The target is the polymer-forming cytoskeletal protein of an Acidobacteriota bacterium.

Target sequence: METTAAIGPSILIKGTLIANEPLTIAGRVDGTVEIKGHALTLAAGGRLTARVTAETIIIDGQVNGSLTADVRIVVRATATIEGDLLAPAISVAEGATLNGKIETMAERASLFPVAVFDAASSAA

Starting nanobody, numbered sequentially along its chain: QVQLQESGGGLVQPGGSLRLSCAASGTDVRDDSMGWYRQAPGKERELVASIFSDGGTKYAESVEGRFTISRDNVKNTLYLQMNSLKPEDTAMYYCRDYWSDSWGQGTQVTVSS

The two are predicted to dock like this:
């Protein structure tokens, strides 16, 4: 019975990886990764050279590219990241190497309908 | 192993254009994610542009709209078209293949009036 999706350390993928479930990558992916509505975890031995989108992105391994998360990006102590990070919340552990642009943003527009949060009444 | 050789650098006036080339040998890099980096005197090396294996591209904010990364699969060559060049674009430019972690030796771009 297989209840957890994982890309094992010996697996090498060039292309587009799309999933609608939590995914752990311990191998190498070069291209695009889209995890719809779930978390992506890059294990310490894993490598991503990719444009990555997910709800939450958790990095223990090596990244070259861009990370865009709907909720948060968590960069742990073993991570090495070169590229841009974009998320409402970003945490970076002591020990991580991060070289690139970090942008945090208000919650994505789909989470804050314009009619509810006009400039006069908005609260973060 | 992949070996990368940049060319096409030189001296150019502000507003001018250059196209950098990065010829690859040793292995086929046609489907590899690759990038261009630059290092100005006294500064750390920075990413300028990337092209991913799916063809997607990403640019540093400072060059977006002015630079275009591309490749020619027949020639096994990566390109950087640089338009509307500014003095702050002056740097040594390096080609990188992410898959093999290979770097070129660099080509100098100097933008001065």
């Amino acid at each position: 019975m297989e209840t957890t999706a994982a890309i094992g350390p010996s697996i090498l993928i060039k292309g587009t990886l799309i999933a609608n479930e939590p995914l752990t990558i311990a191998g190498r992916v070069d291209g695009t990764v889209e995890i719809k509505g779930h978390a992506l975890t890059l294990a310490a031995g894993g490598r991503l050279t990719a444009r990555v989108t997910a709800e939450t992105i958790i990095i223990d391994g090596q990244v070259n590219g861009s990370l865009t998360a709907d909720v948060r990006i968590v960069v742990r102590a073993t991570a090495t990241i070169e590229g841009d990070l974009l998320a409402p919340a970003i945490s970076v552990a002591e020990g991580a190497t991060l070289n690139g642009k970090i942008e945090t943003m208000a919650e994505r527009a789909s989470l804050f309908p314009v009619a509810v949060f006009d400039a006069a009444s908005s609260a973060a | 192993q992949v070996q990368l050789q940049e060319s096409g650098g030189g001296l150019v006036q502000p507003g001018g254009s250059l196209r950098l080339s990065c010829a690859a040998s040793g292995t086929d890099v046609r489907d590899d994610s690759m990038g261009w980096y630059r290092q100005a005197p006294g500064k750390e090396r920075e990413l300028v542009a990337s092209i991913f294996s799916d063809g997607g591209t990403k640019y540093a904010e400072s060059v977006e709209g002015r630079f275009t990364i591309s490749r020619d699969n027949v020639k096994n060559t990566l390109y950087l078209q640089m338009n509307s060049l500014k003095p702050e674009d002056t740097a040594m430019y390096y080609c990188r293949d992410y898959w093999s972690d290979s770097w070129g030796q660099g080509t100098q771009v100097t933008v001065s009036s």

All structures and binding outcomes here come from computation, and none has been measured.

Q: What does S33G/F52L/D54G do? The binder's Ser33 in CDR1 hydrogen-bonds to target Asp30. In CDR2, Phe52 rests on target Thr49, Ala50, Arg51 and Gly65, and Asp54 forms a salt bridge with Arg51.

A: Computed binding goes down, so the starting design remains the baseline. No reliable pose emerges. Losing a hydroxyl, a ring and a charge together probably removes too much support.

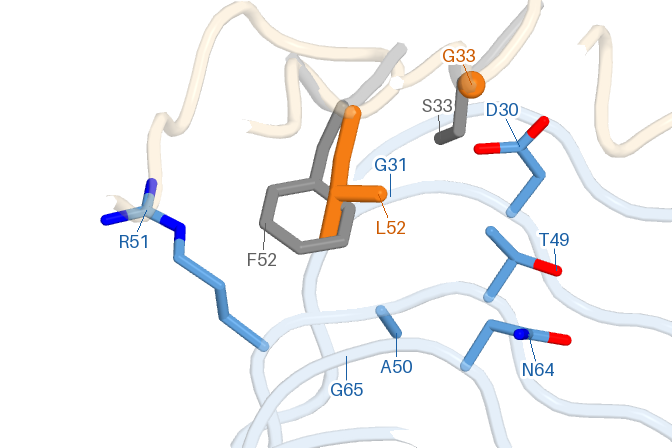
F52L and S33G overlaid on the baseline pose near target Asp30, Thr49 and Arg51, with old side chains gray, new ones orange and target residues blue. The close-ups each come from a single predicted structure, whose polar contacts are dashed; the text counts only contacts that most of the models share.

Q: How does S33A/F52Y/Y98T fare? Besides Ser33 and Phe52, it replaces CDR3's Tyr98, which lies against target Thr49 and Asn64 and makes a backbone hydrogen bond to Arg47.

A: The mutant comes out ahead in the prediction and becomes the baseline. Ala33 keeps a backbone bond to target Asp30, Tyr52 trades Gly65 for Gly31, and Thr98 keeps its packing but loses the Arg47 bond. Position 33 apparently needs no hydroxyl, though the gain cannot be assigned to one substitution.

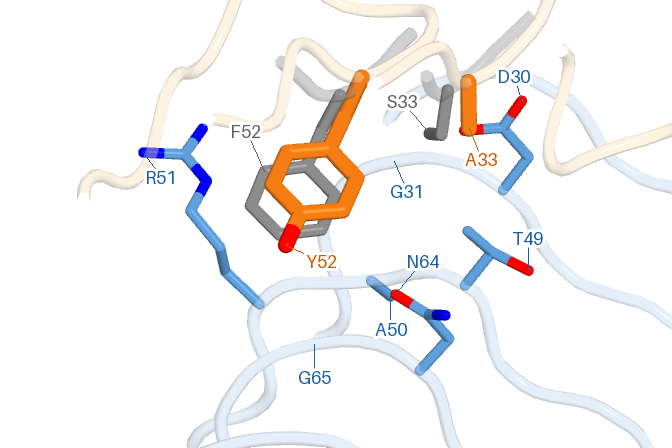
F52Y and S33A beside target Asp30, Gly31, Thr49 and Arg51.

Q: What about Y52F/R96K? Tyr52 covers target Gly31 and Thr49 through Arg51, while CDR3's Arg96 pairs with target Glu82, close to the like-charged Arg47.

A: Predicted binding is weaker. Phe52 returns to target Gly65. Lys96 stays near Arg47 but loses Glu82, and the binder's Glu61 loses its salt bridge to target Lys101. The shorter lysine may keep arginine's repulsion without its benefit.

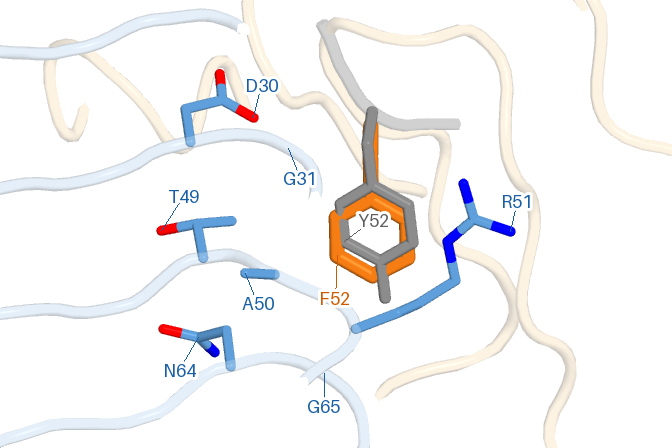
Y52F among target Gly31, Thr49, Arg51 and Gly65.

Q: What follows from D31K/Y52F/D101E? Alongside the ring at 52, it changes CDR1's Asp31, which grazes target Lys14 and Asp30, and CDR3's Asp101, which just reaches target Arg47.

A: Computed binding drops sharply. Glu101 gains a salt bridge with target Arg47, Lys31 stays peripheral, Phe52 shifts toward Gly65, and the binder's Ser53 stops packing on Lys14. These contacts hardly explain so large a loss, although a positive charge near Lys14 may contribute.

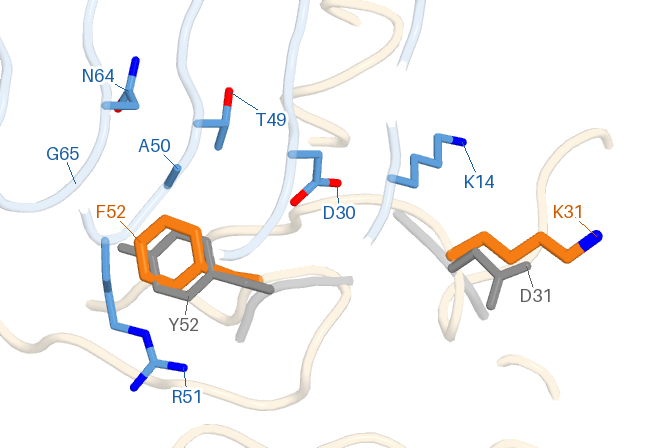
Y52F and D31K with target Lys14, Asp30, Thr49 and Arg51.

Q: What happens with S53A/D54H/G56D in CDR2? Ser53 hydrogen-bonds to target Asp30 and the Gly15 backbone. Asp54 bonds to target Thr16, Thr32 and Arg51, which Gly56 only brushes.

A: The mutant falls far behind in the prediction, with no dependable pose. Alanine lacks serine's hydroxyl and histidine lacks aspartate's negative charge, so this polar network probably unravels.

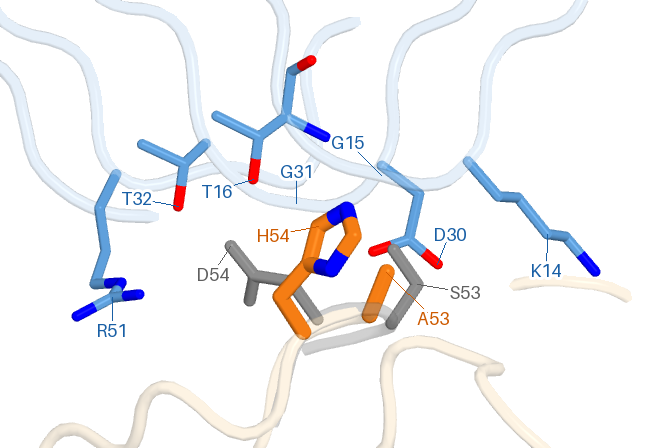
D54H and S53A overlaid on the baseline pose near target Gly15, Asp30, Thr32 and Arg51.

Q: How does D31S/S53L/K58Y compare? Asp31 is marginal, Ser53 nestles against target Lys14 and Asp30, and CDR2's Lys58 touches target Ser66 and forms a salt bridge with Asp84.

A: It is predicted to impair binding severely, and its placement is uncertain. Leucine may be too bulky and nonpolar for Ser53's niche, but the other substitutions could share the blame.

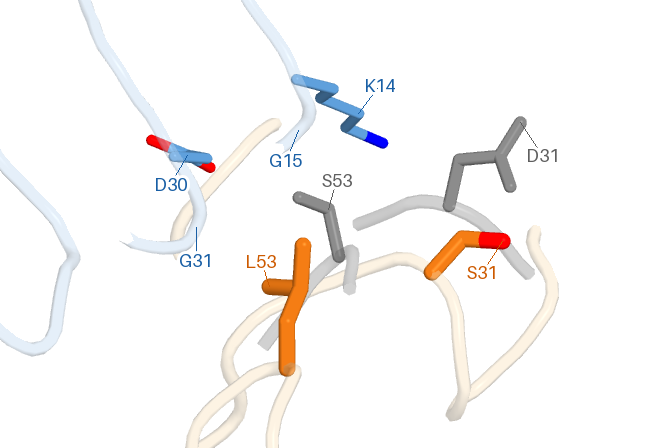
S53L and D31S near target Lys14, Gly15, Asp30 and Gly31.

Q: What is the effect of K58F/W99I? Lys58 pairs with target Asp84, and CDR3's Trp99 spreads across target Leu12, Lys14, Arg28 and Asp30.

A: Computed binding goes up greatly, making this the baseline. Phe58 lies on target Gly65, Gly83 and Asp84, while Ile99 keeps a backbone bond to Arg28 and packs on Asp30. The binder's Asp31 and Ser50 gain hydrogen bonds to target Lys14 and Asn64 respectively, though Ser53 loosens. Glycines leave backbone exposed, which may suit a flat ring, but neither substitution is tested alone.

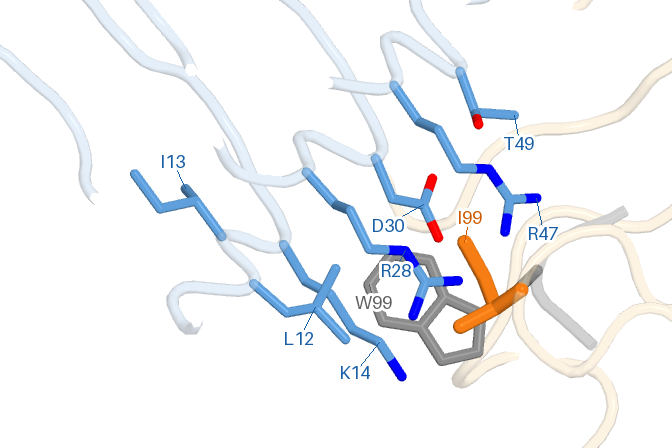
W99I facing target Leu12, Lys14, Arg28 and Asp30.

Q: Where does Y52L/F58L lead? Tyr52 packs on target Thr49 through Arg51 and now hydrogen-bonds to Asn64, while Phe58 covers target Gly65, Gly83 and Asp84.

A: Predicted binding is much weaker, and no convincing complex forms. Leucine is hydrophobic, but it probably cannot cover these strands as a ring does, and it has no hydroxyl for target Asn64.

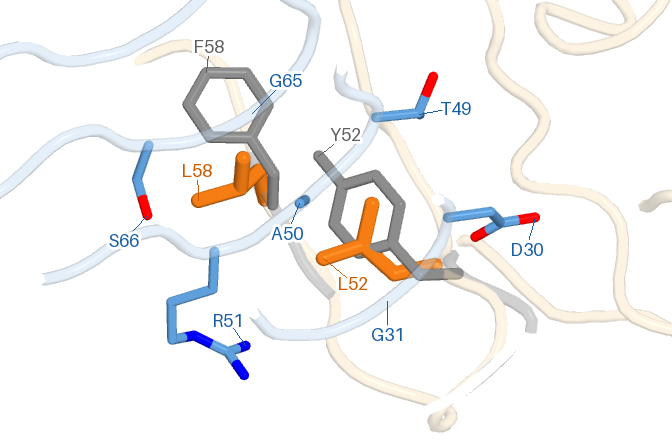
Y52L and F58L near target Thr49, Arg51, Gly65 and Ser66.

Q: And F58M/I99K? Phe58 sits over the target's glycines, and Ile99 contacts target Arg28 and Asp30.

A: Computed binding falls steeply, leaving no trustworthy pose. Flexible methionine may replace the ring poorly, and Lys99 would bring positive charge toward target Lys14 and Arg28.

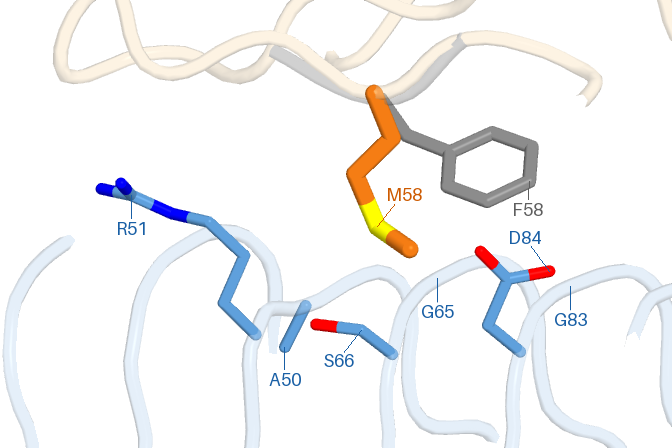
F58M overlaid on the baseline pose near target Gly65, Gly83 and Asp84.

Q: What does D31Y/A33Y/I99N bring? Asp31 makes a backbone bond to target Lys14, Ala33 sits against target Asp30 and Thr49, and Ile99 packs on Asp30.

A: This mutant ends up far behind in the prediction, without a settled pose. Tyrosine may overfill alanine's space, while asparagine gives up isoleucine's nonpolar surface.

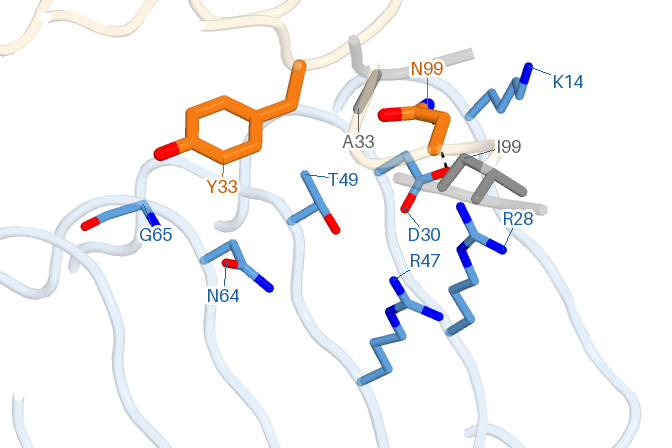
A33Y and I99N near target Arg28, Asp30 and Thr49.

Q: How does D32Y/G56Y turn out? CDR1's Asp32 forms a salt bridge with target Lys14, and Gly56 scarcely meets target Arg51.

A: The pair is predicted to impair binding heavily, and the pose is unresolved. Tyr32 cannot supply the charge that complements target Lys14, and replacing glycine may also strain CDR2.

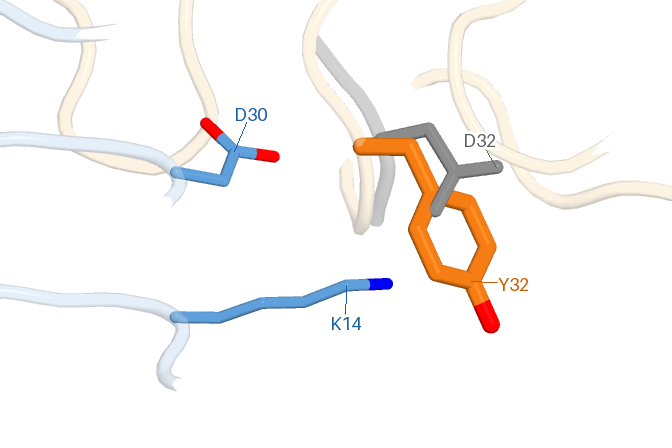
D32Y overlaid on the baseline pose beside target Lys14 and Asp30.

Q: What comes of A33E/Y59F? Ala33 packs on target Thr49 beside Asp30, whereas CDR2's Tyr59 only skims target Asp84.

A: Computed binding goes down a long way, with no reliable placement. Glu33 would put a larger, negative side chain beside target Asp30, a plausible source of crowding and repulsion.

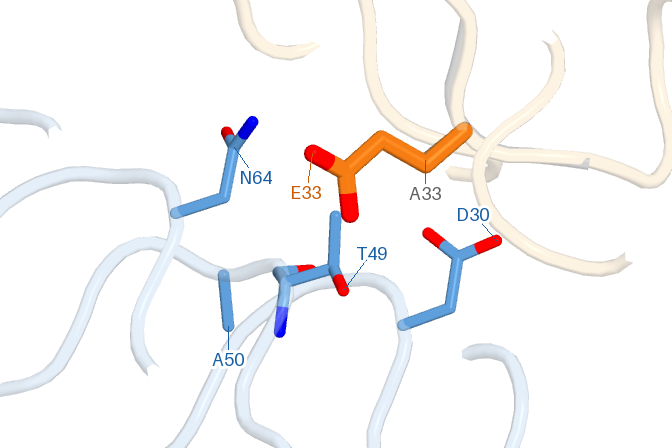
A33E overlaid on the baseline pose near target Asp30 and Thr49.

Q: What about D32S/A33K? Asp32 pairs with target Lys14, and Ala33's backbone bonds to target Asp30.

A: Predicted binding is far weaker, and the pose is again uncertain. Lysine could in principle complement target Asp30, but it may not fit, and Ser32 gives up the charge behind the salt bridge.

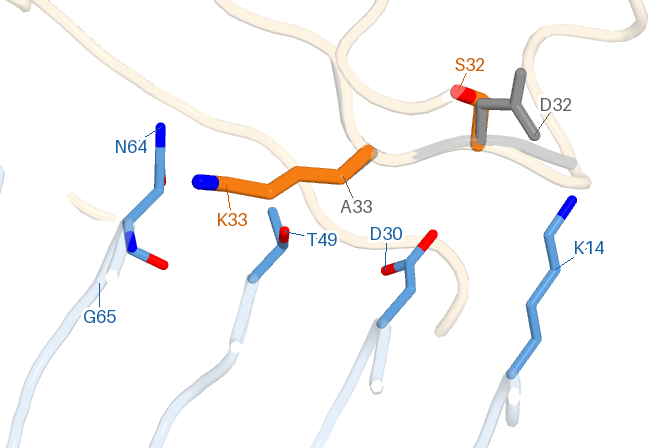
A33K and D32S overlaid on the baseline pose near target Lys14, Asp30 and Thr49.

Q: How does A33T/Y59W perform? Ala33 is tucked against target Thr49, and Tyr59 lies at the rim near target Asp84.

A: It trails the baseline badly in the prediction and finds no secure pose. Even threonine's branch may be too much at 33, although the bulky Trp59 could instead disturb the binder.

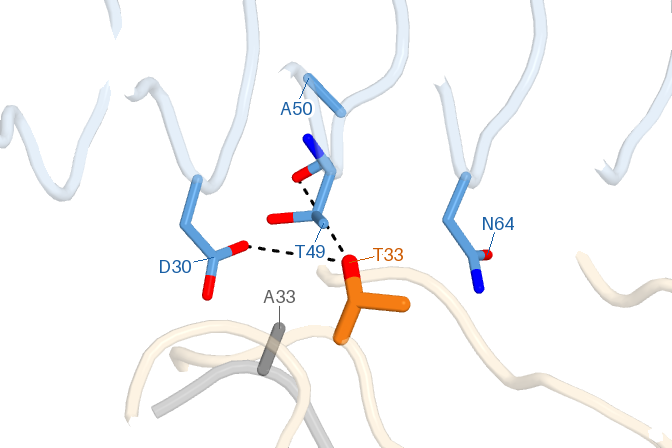
A33T near target Asp30, Thr49, Ala50 and Asn64.

Q: What does T57D/T98Y do? CDR2's Thr57 grazes target Arg51, and Thr98 packs on target Thr49, with a backbone bond to Arg47 in this baseline.

A: The pair is predicted to improve binding and becomes the baseline. The restored Tyr98 keeps those contacts and also packs on and hydrogen-bonds to target Asn64, while Asp57 stays peripheral. The binder's Ser53 rearranges its bonds and Asp31 releases target Lys14. Tyrosine's longer reach is a likely help, though Asp57 might attract Arg51 from a distance.

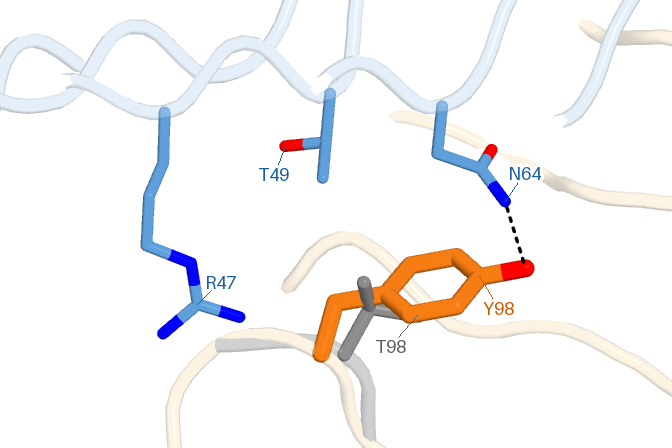
T98Y against target Arg47, Thr49 and Asn64.

Q: What is the result of D32S/Y59F? Asp32 holds its salt bridge with target Lys14, and Tyr59 makes only glancing contact with target Asp84.

A: Computed binding goes down markedly. Ser32 hardly reaches target Lys14, and Phe59 has no stable contact. The binder's Asp31 and Ser53 regain hydrogen bonds, but Leu47, Tyr52 and Ser53 lose packing. The missing salt bridge is the likeliest cause, though Y59F is not ruled out.

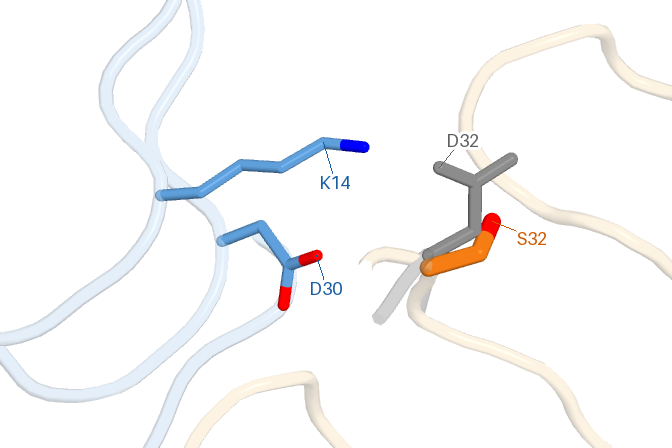
D32S beside target Lys14 and Asp30.

The best design is the T57D/T98Y mutant, which differs from the start by S33A/F52Y/T57D/K58F/W99I. Its predicted binding is far stronger than the start's, and its modelled interface is confident.

Final sequence: QVQLQESGGGLVQPGGSLRLSCAASGTDVRDDAMGWYRQAPGKERELVASIYSDGGDFYAESVEGRFTISRDNVKNTLYLQMNSLKPEDTAMYYCRDYISDSWGQGTQVTVSS

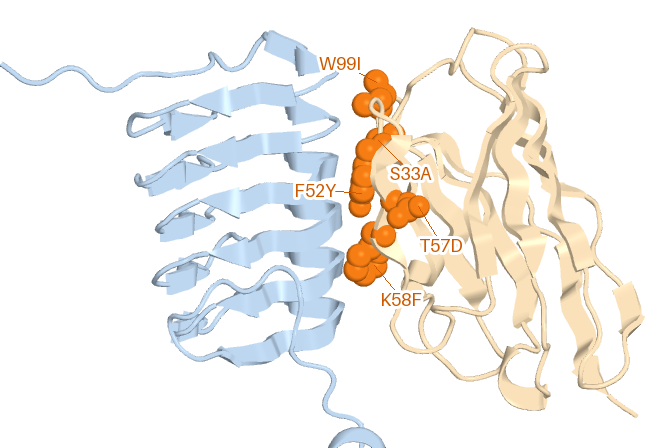
The whole final complex, with the target pale blue, the binder pale orange and side chains that differ from the start as orange spheres.

The predictions favor a binder that lays rings across this target's strands and complements the surrounding charges. Tyr52 and Tyr98 cover target Thr49 and hydrogen-bond to Asn64, Phe58 lies over Gly83 and Asp84, and nonpolar Ile99 meets Leu12 and Asp30. Near target Asp30, small side chains are preferred: alanine at 33 and hydrogen-bonding serine at 53. The binder's Asp32, Asp54 and Asp101 pair with target Lys14, Arg51 and Arg47 respectively, while its Arg96 and framework Tyr37 and Leu47 engage target Glu82.

The predictions argue against bulk or charge at 33, leucine in place of the rings at 52 and 58, polar replacements for Ile99, and removing the charges at 32 and 54 or the hydroxyl at 53. Because every mutant combines substitutions, each of these preferences is an inference.